Student: The target is a Ryanodine receptor Ryr domain-containing protein from Bacteroidota. The site spans helices, strands and a loop, and the binder is a nanobody, numbered sequentially rather than by an antibody scheme.

Target: MLNPEETEAQFEQRWWELMNQMRERFGKKPDLNALLLLIGVQELGQGAGPFTKEQKQDLMHIATCRLFSLSGYYEQEFVDEDGWPHYKLIRPVPFSNLKEQERMLKWHMLEYFDAFLREEE

Starting nanobody: QWQLVESGGGLVQAGGSLRLSCTASGFTFRIYFMGWYRQTAGNEREWVAFITNDGDPYYADSVKGRFTISRDNAKNTVYLQMNSLKPEDTAVYYCAASYNDIPVLGEYWGQGTPVTVSS

Structure prediction before any mutation:
């Protein structure tokens, strides 16, 4: 489903490396919600805030949709008049339990940040 | 404050039916995906069904044709109608609210309602 050639050990090493890079850049290892918020803020492109609690929830939603759009589960439909992107579900993300959901999310974060970290200016 | 309160669980014989309800408060219910998960002792929570904000239902293969998810936005309530119940459906059933079909992060969960299906 994700990368059929990648072993569990290879996946875990990539994740450890990403978390170490985040700790070095930000001073602490982020949890998954912090990563989602970071991605959402970056995708919105309007600076670091301040954001209301409701806006932070919206940013995390945007981040999840952006991540799963890398595999075609979501597509950006439009950007509204306030600059916020809106996504539509194309097909459900395939999973059977919370562990699989978390693994899929982490894998898409790895793909997202690999491109970002290699091309950052 | 977000609240999700499940009800409708209980003991039922194999082949029987139960209807679970989950009532939400503290958020704008109509814009969220709603889902049901279940968990047996020593195992991960397993996805059962979700329903989009537009009312489109989706089901795990193990329950297709037997379970029906629905929502009533006027009552802030999602339902799981469980028919043709089997002993392997025995679990604690949890309701979740999410912006999408991945409710594990940033989502709110109910405390669960136990369902026991006797053979």
């Amino acid at each position: 489903m994700l990368n059929p050639e990648e072993t569990e050990a290879q996946f875990e090493q990539r994740w450890w490396e990403l978390m170490n890079q985040m700790r070095e850049r930000f001073g602490k290892k982020p949890d998954l919600n912090a990563l989602l918020l970071l991605i959402g803020v970056q995708e919105l492109g309007q600076g670091a805030g301040p954001f209301t609690k409701e806006q932070k929830q919206d940013l995390m939603h945007i981040a999840t949709c952006r991540l799963f759009s890398l595999s075609g589960y979501y597509e950006q439909e439009f950007v509204d008049e306030d600059g916020w992107p809106h996504y539509k579900l194309i097909r459900p993300v395939p999973f059977s339990n919370l562990k699989e959901q978390e693994r899929m999310l982490k894998w898409h974060m790895l793909e997202y940040f690999d491109a970002f970290l290699r091309e950052e200016e | 404050q977000w609240q999700l309160v499940e009800s409708g669980g209980g003991l039922v014989q194999a082949g029987g039916s139960l209807r679970l309800s989950c009532t939400a408060s503290g958020f704008t219910f109509r814009i969220y995906f709603m889902g049901w998960y279940r968990q047996t002792a020593g195992n991960e929570r397993e996805w059962v069904a979700f329903i989009t904000n537009d009312g489109d239902p989706y089901y795990a293969d193990s329950v297709k044709g037997r379970f029906t998810i629905s929502r009533d936005n006027a009552k802030n309530t999602v339902y799981l109608q469980m028919n043709s119940l089997k002993p392997e459906d025995t679990a604690v059933y949890y309701c979740a609210a999410s912006y999408n079909d991945i409710p594990v992060l940033g989502e709110y969960w109910g405390q669960g309602t136990p369902v026991t299906v006797s053979s």

Tutor: Everything said here about structures and binding comes from computed predictions, not measurements. Each mutant is compared with the working design, the best so far.

Student: What does Y108L do in the binder's CDR3, where the tyrosine grazes target Q57?

Tutor: It gives a predicted loss. The mutant has no reliable pose, and so faint a contact hardly explains why.

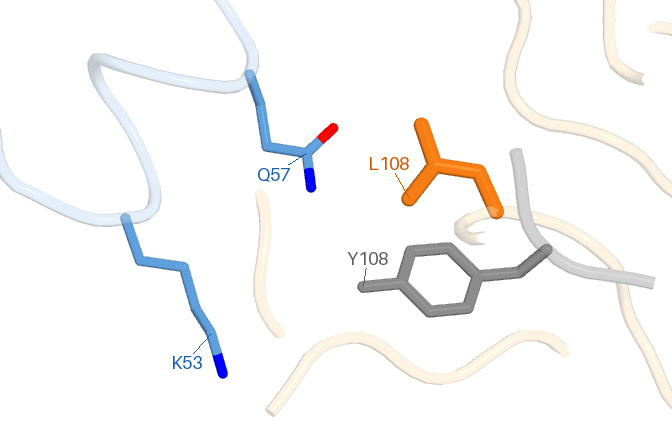
Y108L beside target K53 and Q57, with the old side chain gray, the new one orange and target residues blue. The close-ups each come from a single predicted structure, whose polar contacts are dashed; the description keeps to bonds found in a majority of the models.

Student: Binder D101 hydrogen-bonds to target Y74 and the backbone of V93. What about D101L?

Tutor: The calculation disfavors it and cannot place the nanobody with confidence. Leucine's side chain cannot hydrogen-bond, which probably costs a polar anchor.

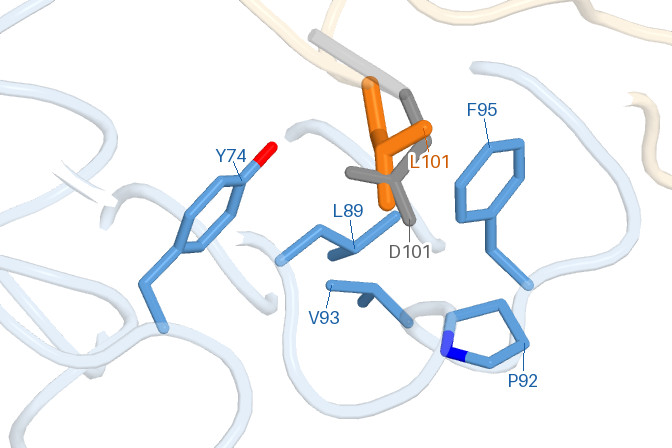
D101L with target Y74, V93 and their neighbors.

Student: In CDR2, F50 rests on target P92. How does F50M fare?

Tutor: It is predicted to be harmful, and the pose is uncertain. A flat aromatic ring may suit proline better than a flexible chain does.

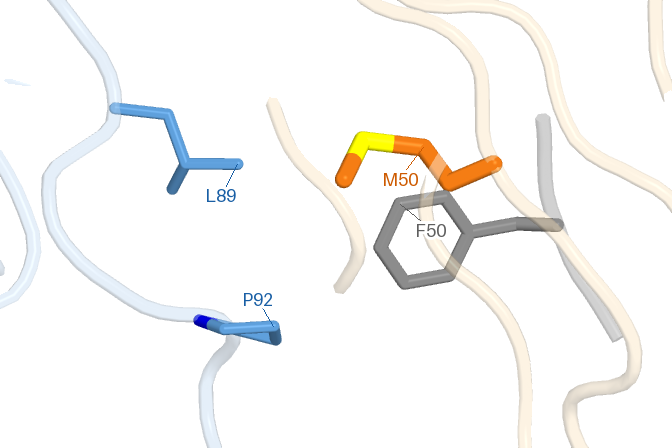
F50M near target L89 and P92.

Student: And N100D with G106P? Binder N100 lies against target T64, while G106 has no lasting contact.

Tutor: Together they bring a predicted loss, with no dependable pose. Either the added charge or a stiffened loop could be responsible.

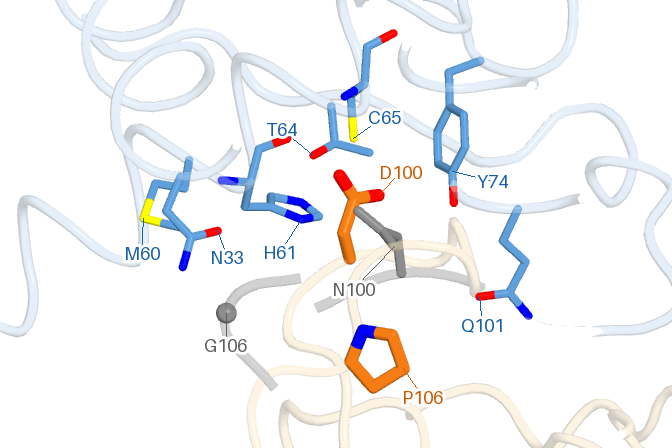
N100D and G106P laid onto the working design's pose, near target H61, T64 and Y74.

Student: F33, in CDR1, only brushes target Y74 and L89. What follows from F33S?

Tutor: It is disfavored, and no clear binding arrangement emerges. The ring may cover hydrophobic surface or support nearby binder loops, but its light contacts leave that open.

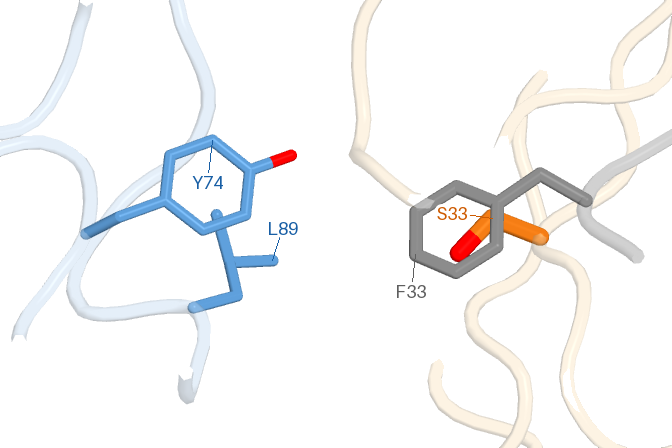
F33S beside target Y74 and L89.

Student: Suppose Y32L, at a tyrosine that skims target Q57, comes with D101G, at the aspartate bonded to target Y74 and V93?

Tutor: The pair is predicted to be harmful, leaving the pose unresolved. That fits a need for the aspartate, though Y32L may contribute. The starting sequence remains the working design.

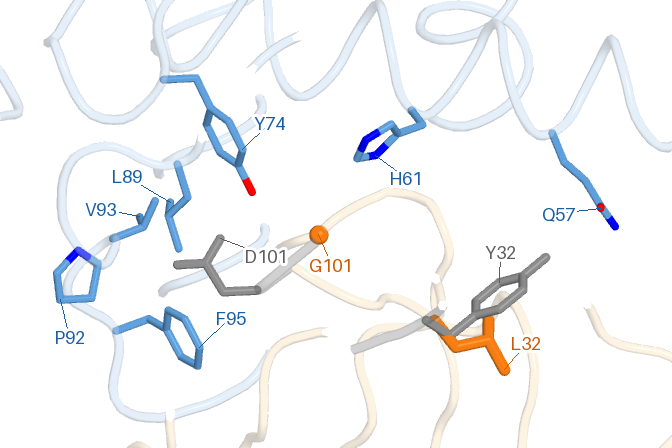
Y32L and D101G with target Q57, Y74 and V93.

Student: What about I102V with E107D? Binder I102 touches target F68, V93 and Q101, and E107 has no steady partner.

Tutor: This is a predicted gain, and both substitutions enter the working design. V102 keeps those contacts and adds target T64, while D107 hydrogen-bonds to target H61. Binder Y99 also trades target Q57 for a hydrogen bond to D58. Shorter side chains may let CDR3 settle closer, but neither substitution can be credited alone.

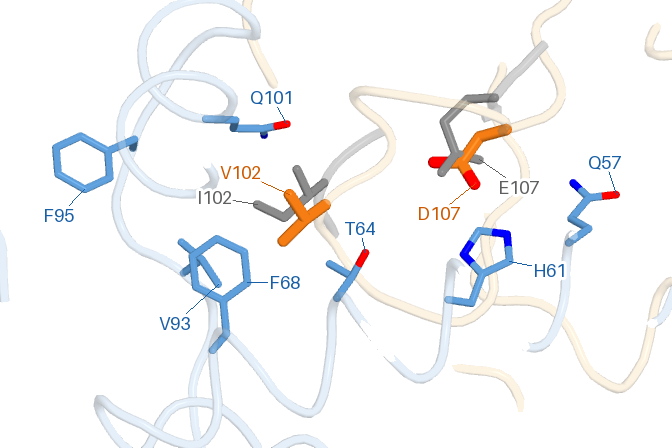
I102V and E107D among target H61, T64, F68 and Q101.

Student: Binder P103 sits against target Q101. How does P103F compare?

Tutor: The calculation favors it, so it is carried forward. The backbone of F103 hydrogen-bonds to target Q101, as do those of binder D101 and V104, while binder Y37 loses its bond there. Proline restricts the backbone and lacks an amide hydrogen, so its removal may matter more than the new ring.

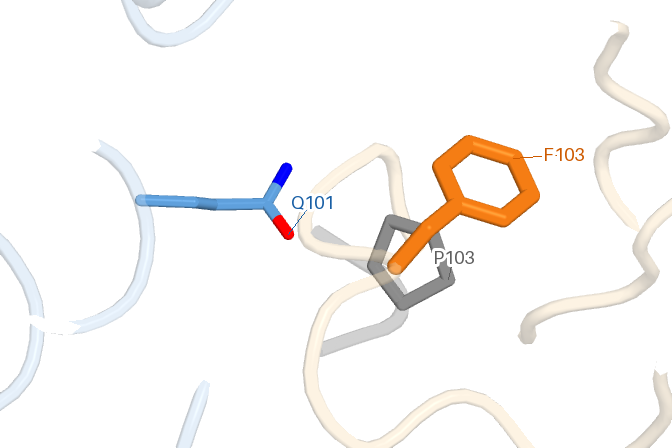
P103F beside target Q101.

Student: Binder V102 now contacts target T64, F68 and Q101. What does V102F do?

Tutor: It produces a large predicted loss. Phenylalanine reaches target V93 and L105 but leaves T64. The ring probably fits this hydrophobic patch poorly, despite touching more of it.

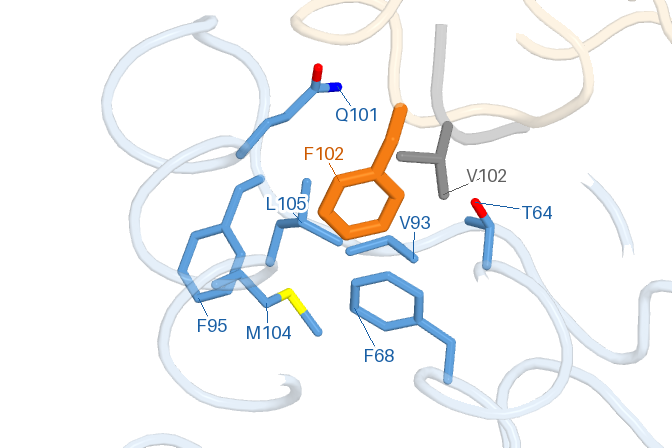
V102F among target T64, F68, V93 and L105.

Student: And Y99N with N100I? Binder Y99 leans on target H61, while N100 hydrogen-bonds to that histidine and touches T64 and Y74.

Tutor: They are strongly disfavored. N99 still meets target H61, and I100 adds target C65, but the hydrogen bond from position 100 disappears. Losing it may hurt, though the substitutions' effects cannot be separated.

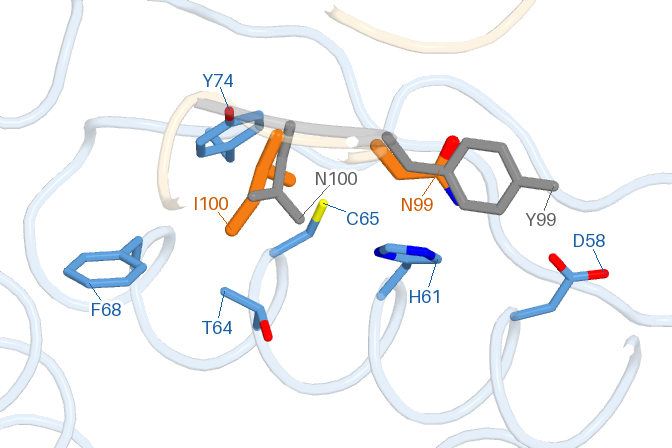
Y99N and N100I with target H61, T64, C65 and Y74.

Student: Binder V104 nestles against target L98, Q101 and E102, with a backbone bond to Q101. What happens with V104S?

Tutor: It is predicted to be very harmful. Serine keeps the backbone bond but loses the packing, and binder D101 loses its bonds to target Y74. Valine's nonpolar bulk seems to steady the surrounding loop.

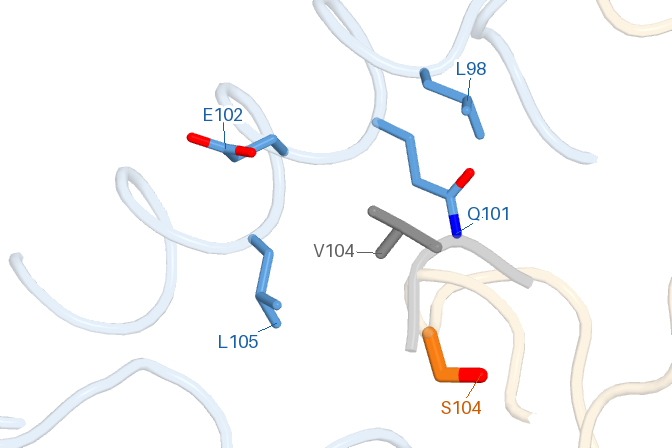
V104S near target L98, Q101 and E102.

Student: What about N100W alone, replacing the asparagine that meets target H61, T64 and Y74?

Tutor: The predicted loss is large, and no trustworthy pose results. Tryptophan is probably too bulky for a spot that suits a small polar residue.

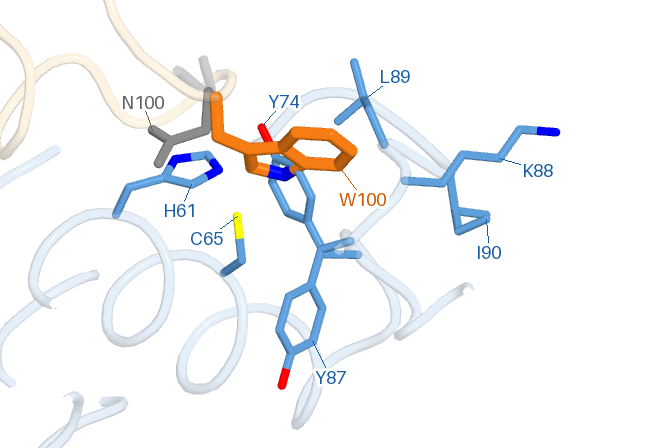
N100W laid onto the working design's pose, near target H61, C65 and Y74.

Student: How does Y58R with Y99T fare? Y58, in CDR2, covers target L89 and P92, and binder Y99 contacts target H61.

Tutor: The calculation disfavors the pair. R58 keeps target P92 but loses L89, while T99 hydrogen-bonds to target H61. Lost aromatic packing at either position might outweigh the new bonds.

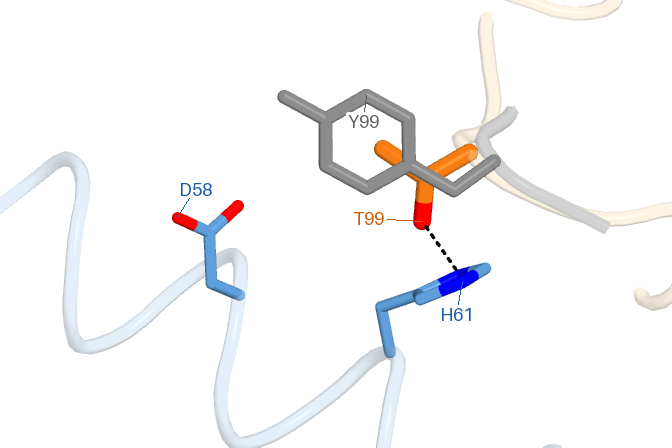
Y99T beside target D58 and H61.

Student: And V104K, at the valine lying against target L98, Q101 and E102?

Tutor: That is a predicted loss. Lysine keeps the backbone bond to target Q101 but packs against L36 instead, and the pose shifts, parting binder F50 from target P92. A long, charged chain apparently cannot reproduce valine's compact fit.

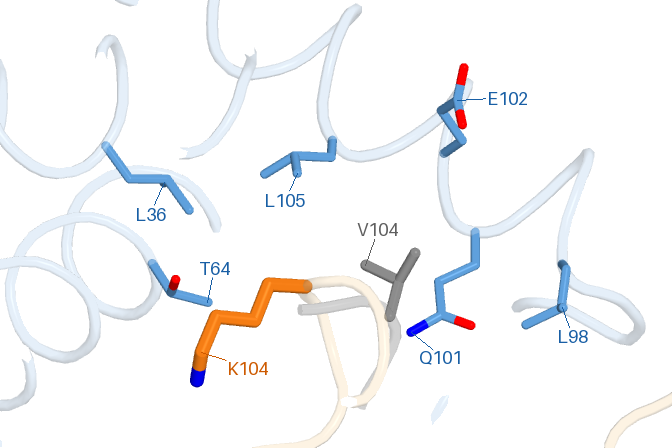
V104K with target L36, L98, Q101 and E102.

Student: What does Y99R do, where the tyrosine rests on target H61?

Tutor: It brings a large predicted gain and joins the working design. R99 still packs against target H61, bonds to it through the backbone, and forms a salt bridge with target D58. Binder D107 and Y108 also engage target Q57. Arginine likely suits this spot because its long stem preserves packing while its positive tip reaches the acid.

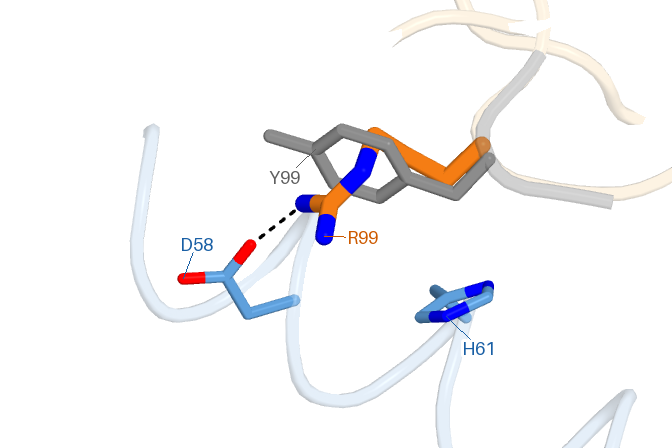
Y99R beside target D58 and H61.

Student: Consider V104W with L105P. Binder V104 meets target L98, Q101 and E102, and binder L105 meets the target's L32, L36 and L105.

Tutor: This mutant is predicted to be harmful. W104 moves onto the target's L32 and L105, while P105 merely grazes target L98. Tryptophan seems to replace the leucine's packing only partly, while abandoning valine's.

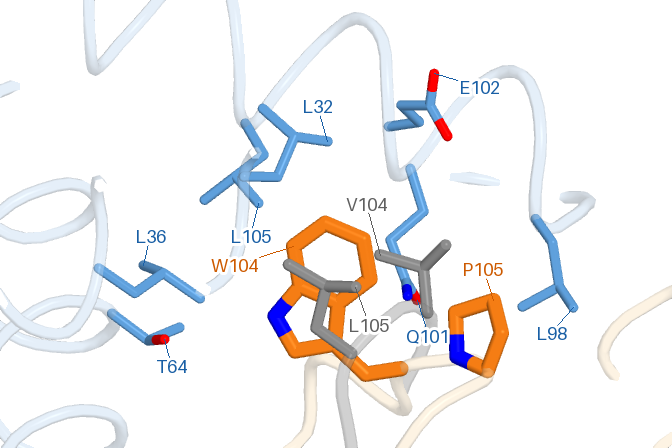
V104W and L105P among target L32, L36, L98 and L105.

Student: And D101A with V102L? Binder D101 bonds to target Y74 and V93, and V102 touches target T64, F68 and Q101.

Tutor: They are disfavored by the calculation. Of the aspartate's hydrogen bonds, A101 retains only the backbone one to target Y74. L102 spreads onto target V93, F95 and L105, and binder R45 loses its backbone bond to target L98. A missing anchor, extra bulk or both may unsettle the interface.

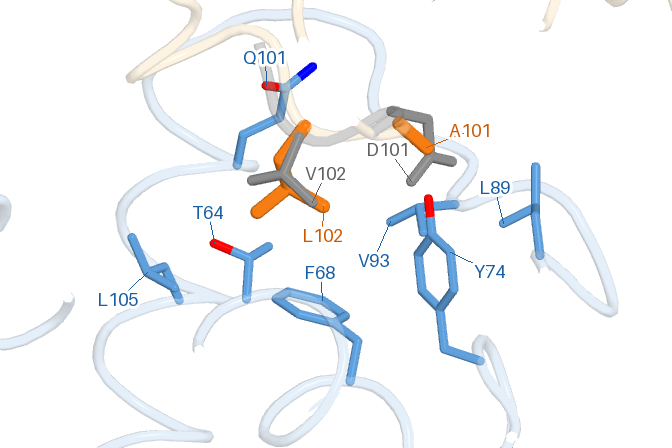
D101A and V102L with target T64, F68, Y74 and V93.

Student: Which design comes out best overall?

Tutor: The one carrying I102V, E107D, P103F and Y99R, a large predicted gain over the start, with a confidently modelled interface.

Its sequence: QWQLVESGGGLVQAGGSLRLSCTASGFTFRIYFMGWYRQTAGNEREWVAFITNDGDPYYADSVKGRFTISRDNAKNTVYLQMNSLKPEDTAVYYCAASRNDVFVLGDYWGQGTPVTVSS

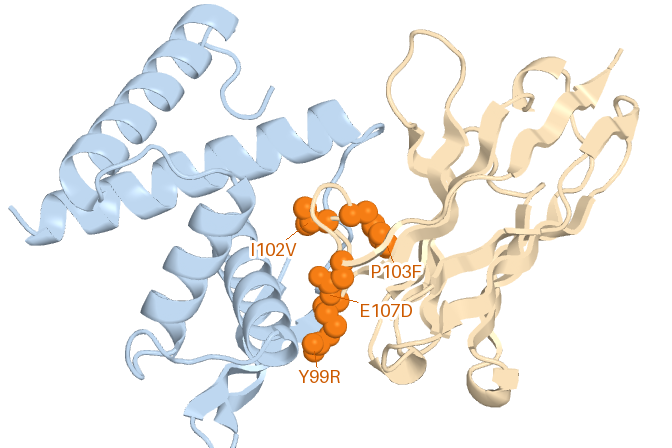
The whole final complex, target pale blue and binder pale orange, with side chains that differ from the start as orange spheres.

Student: So what does this target want from a binder?

Tutor: The predictions favor a CDR3 with a polar stretch followed by a hydrophobic one. Arginine at 99 pairs with target D58, asparagine at 100 bonds to target H61, and aspartate at 101 bonds to target Y74 and V93. Then come a compact valine at 102 against target F68, a backbone at 103 free to bond with target Q101, valine at 104 against target L98, and leucine at 105 in the target's leucine cluster. Binder D107 and Y108 meet target Q57.

Outside CDR3, they favor aromatic rings at 33, 50 and 58 over the patch formed by target L89 and P92, though the evidence for 58 comes from a paired substitution. The framework takes part too, with binder R45 and W47 making backbone bonds to target L98 and S96.

They argue against bulky rings at 100 or 102, serine or lysine at 104, leucine at 108, and removing the carboxylate at 101. Side chains that fit their partners in size and chemistry fare better in these predictions than those that simply touch more of the target.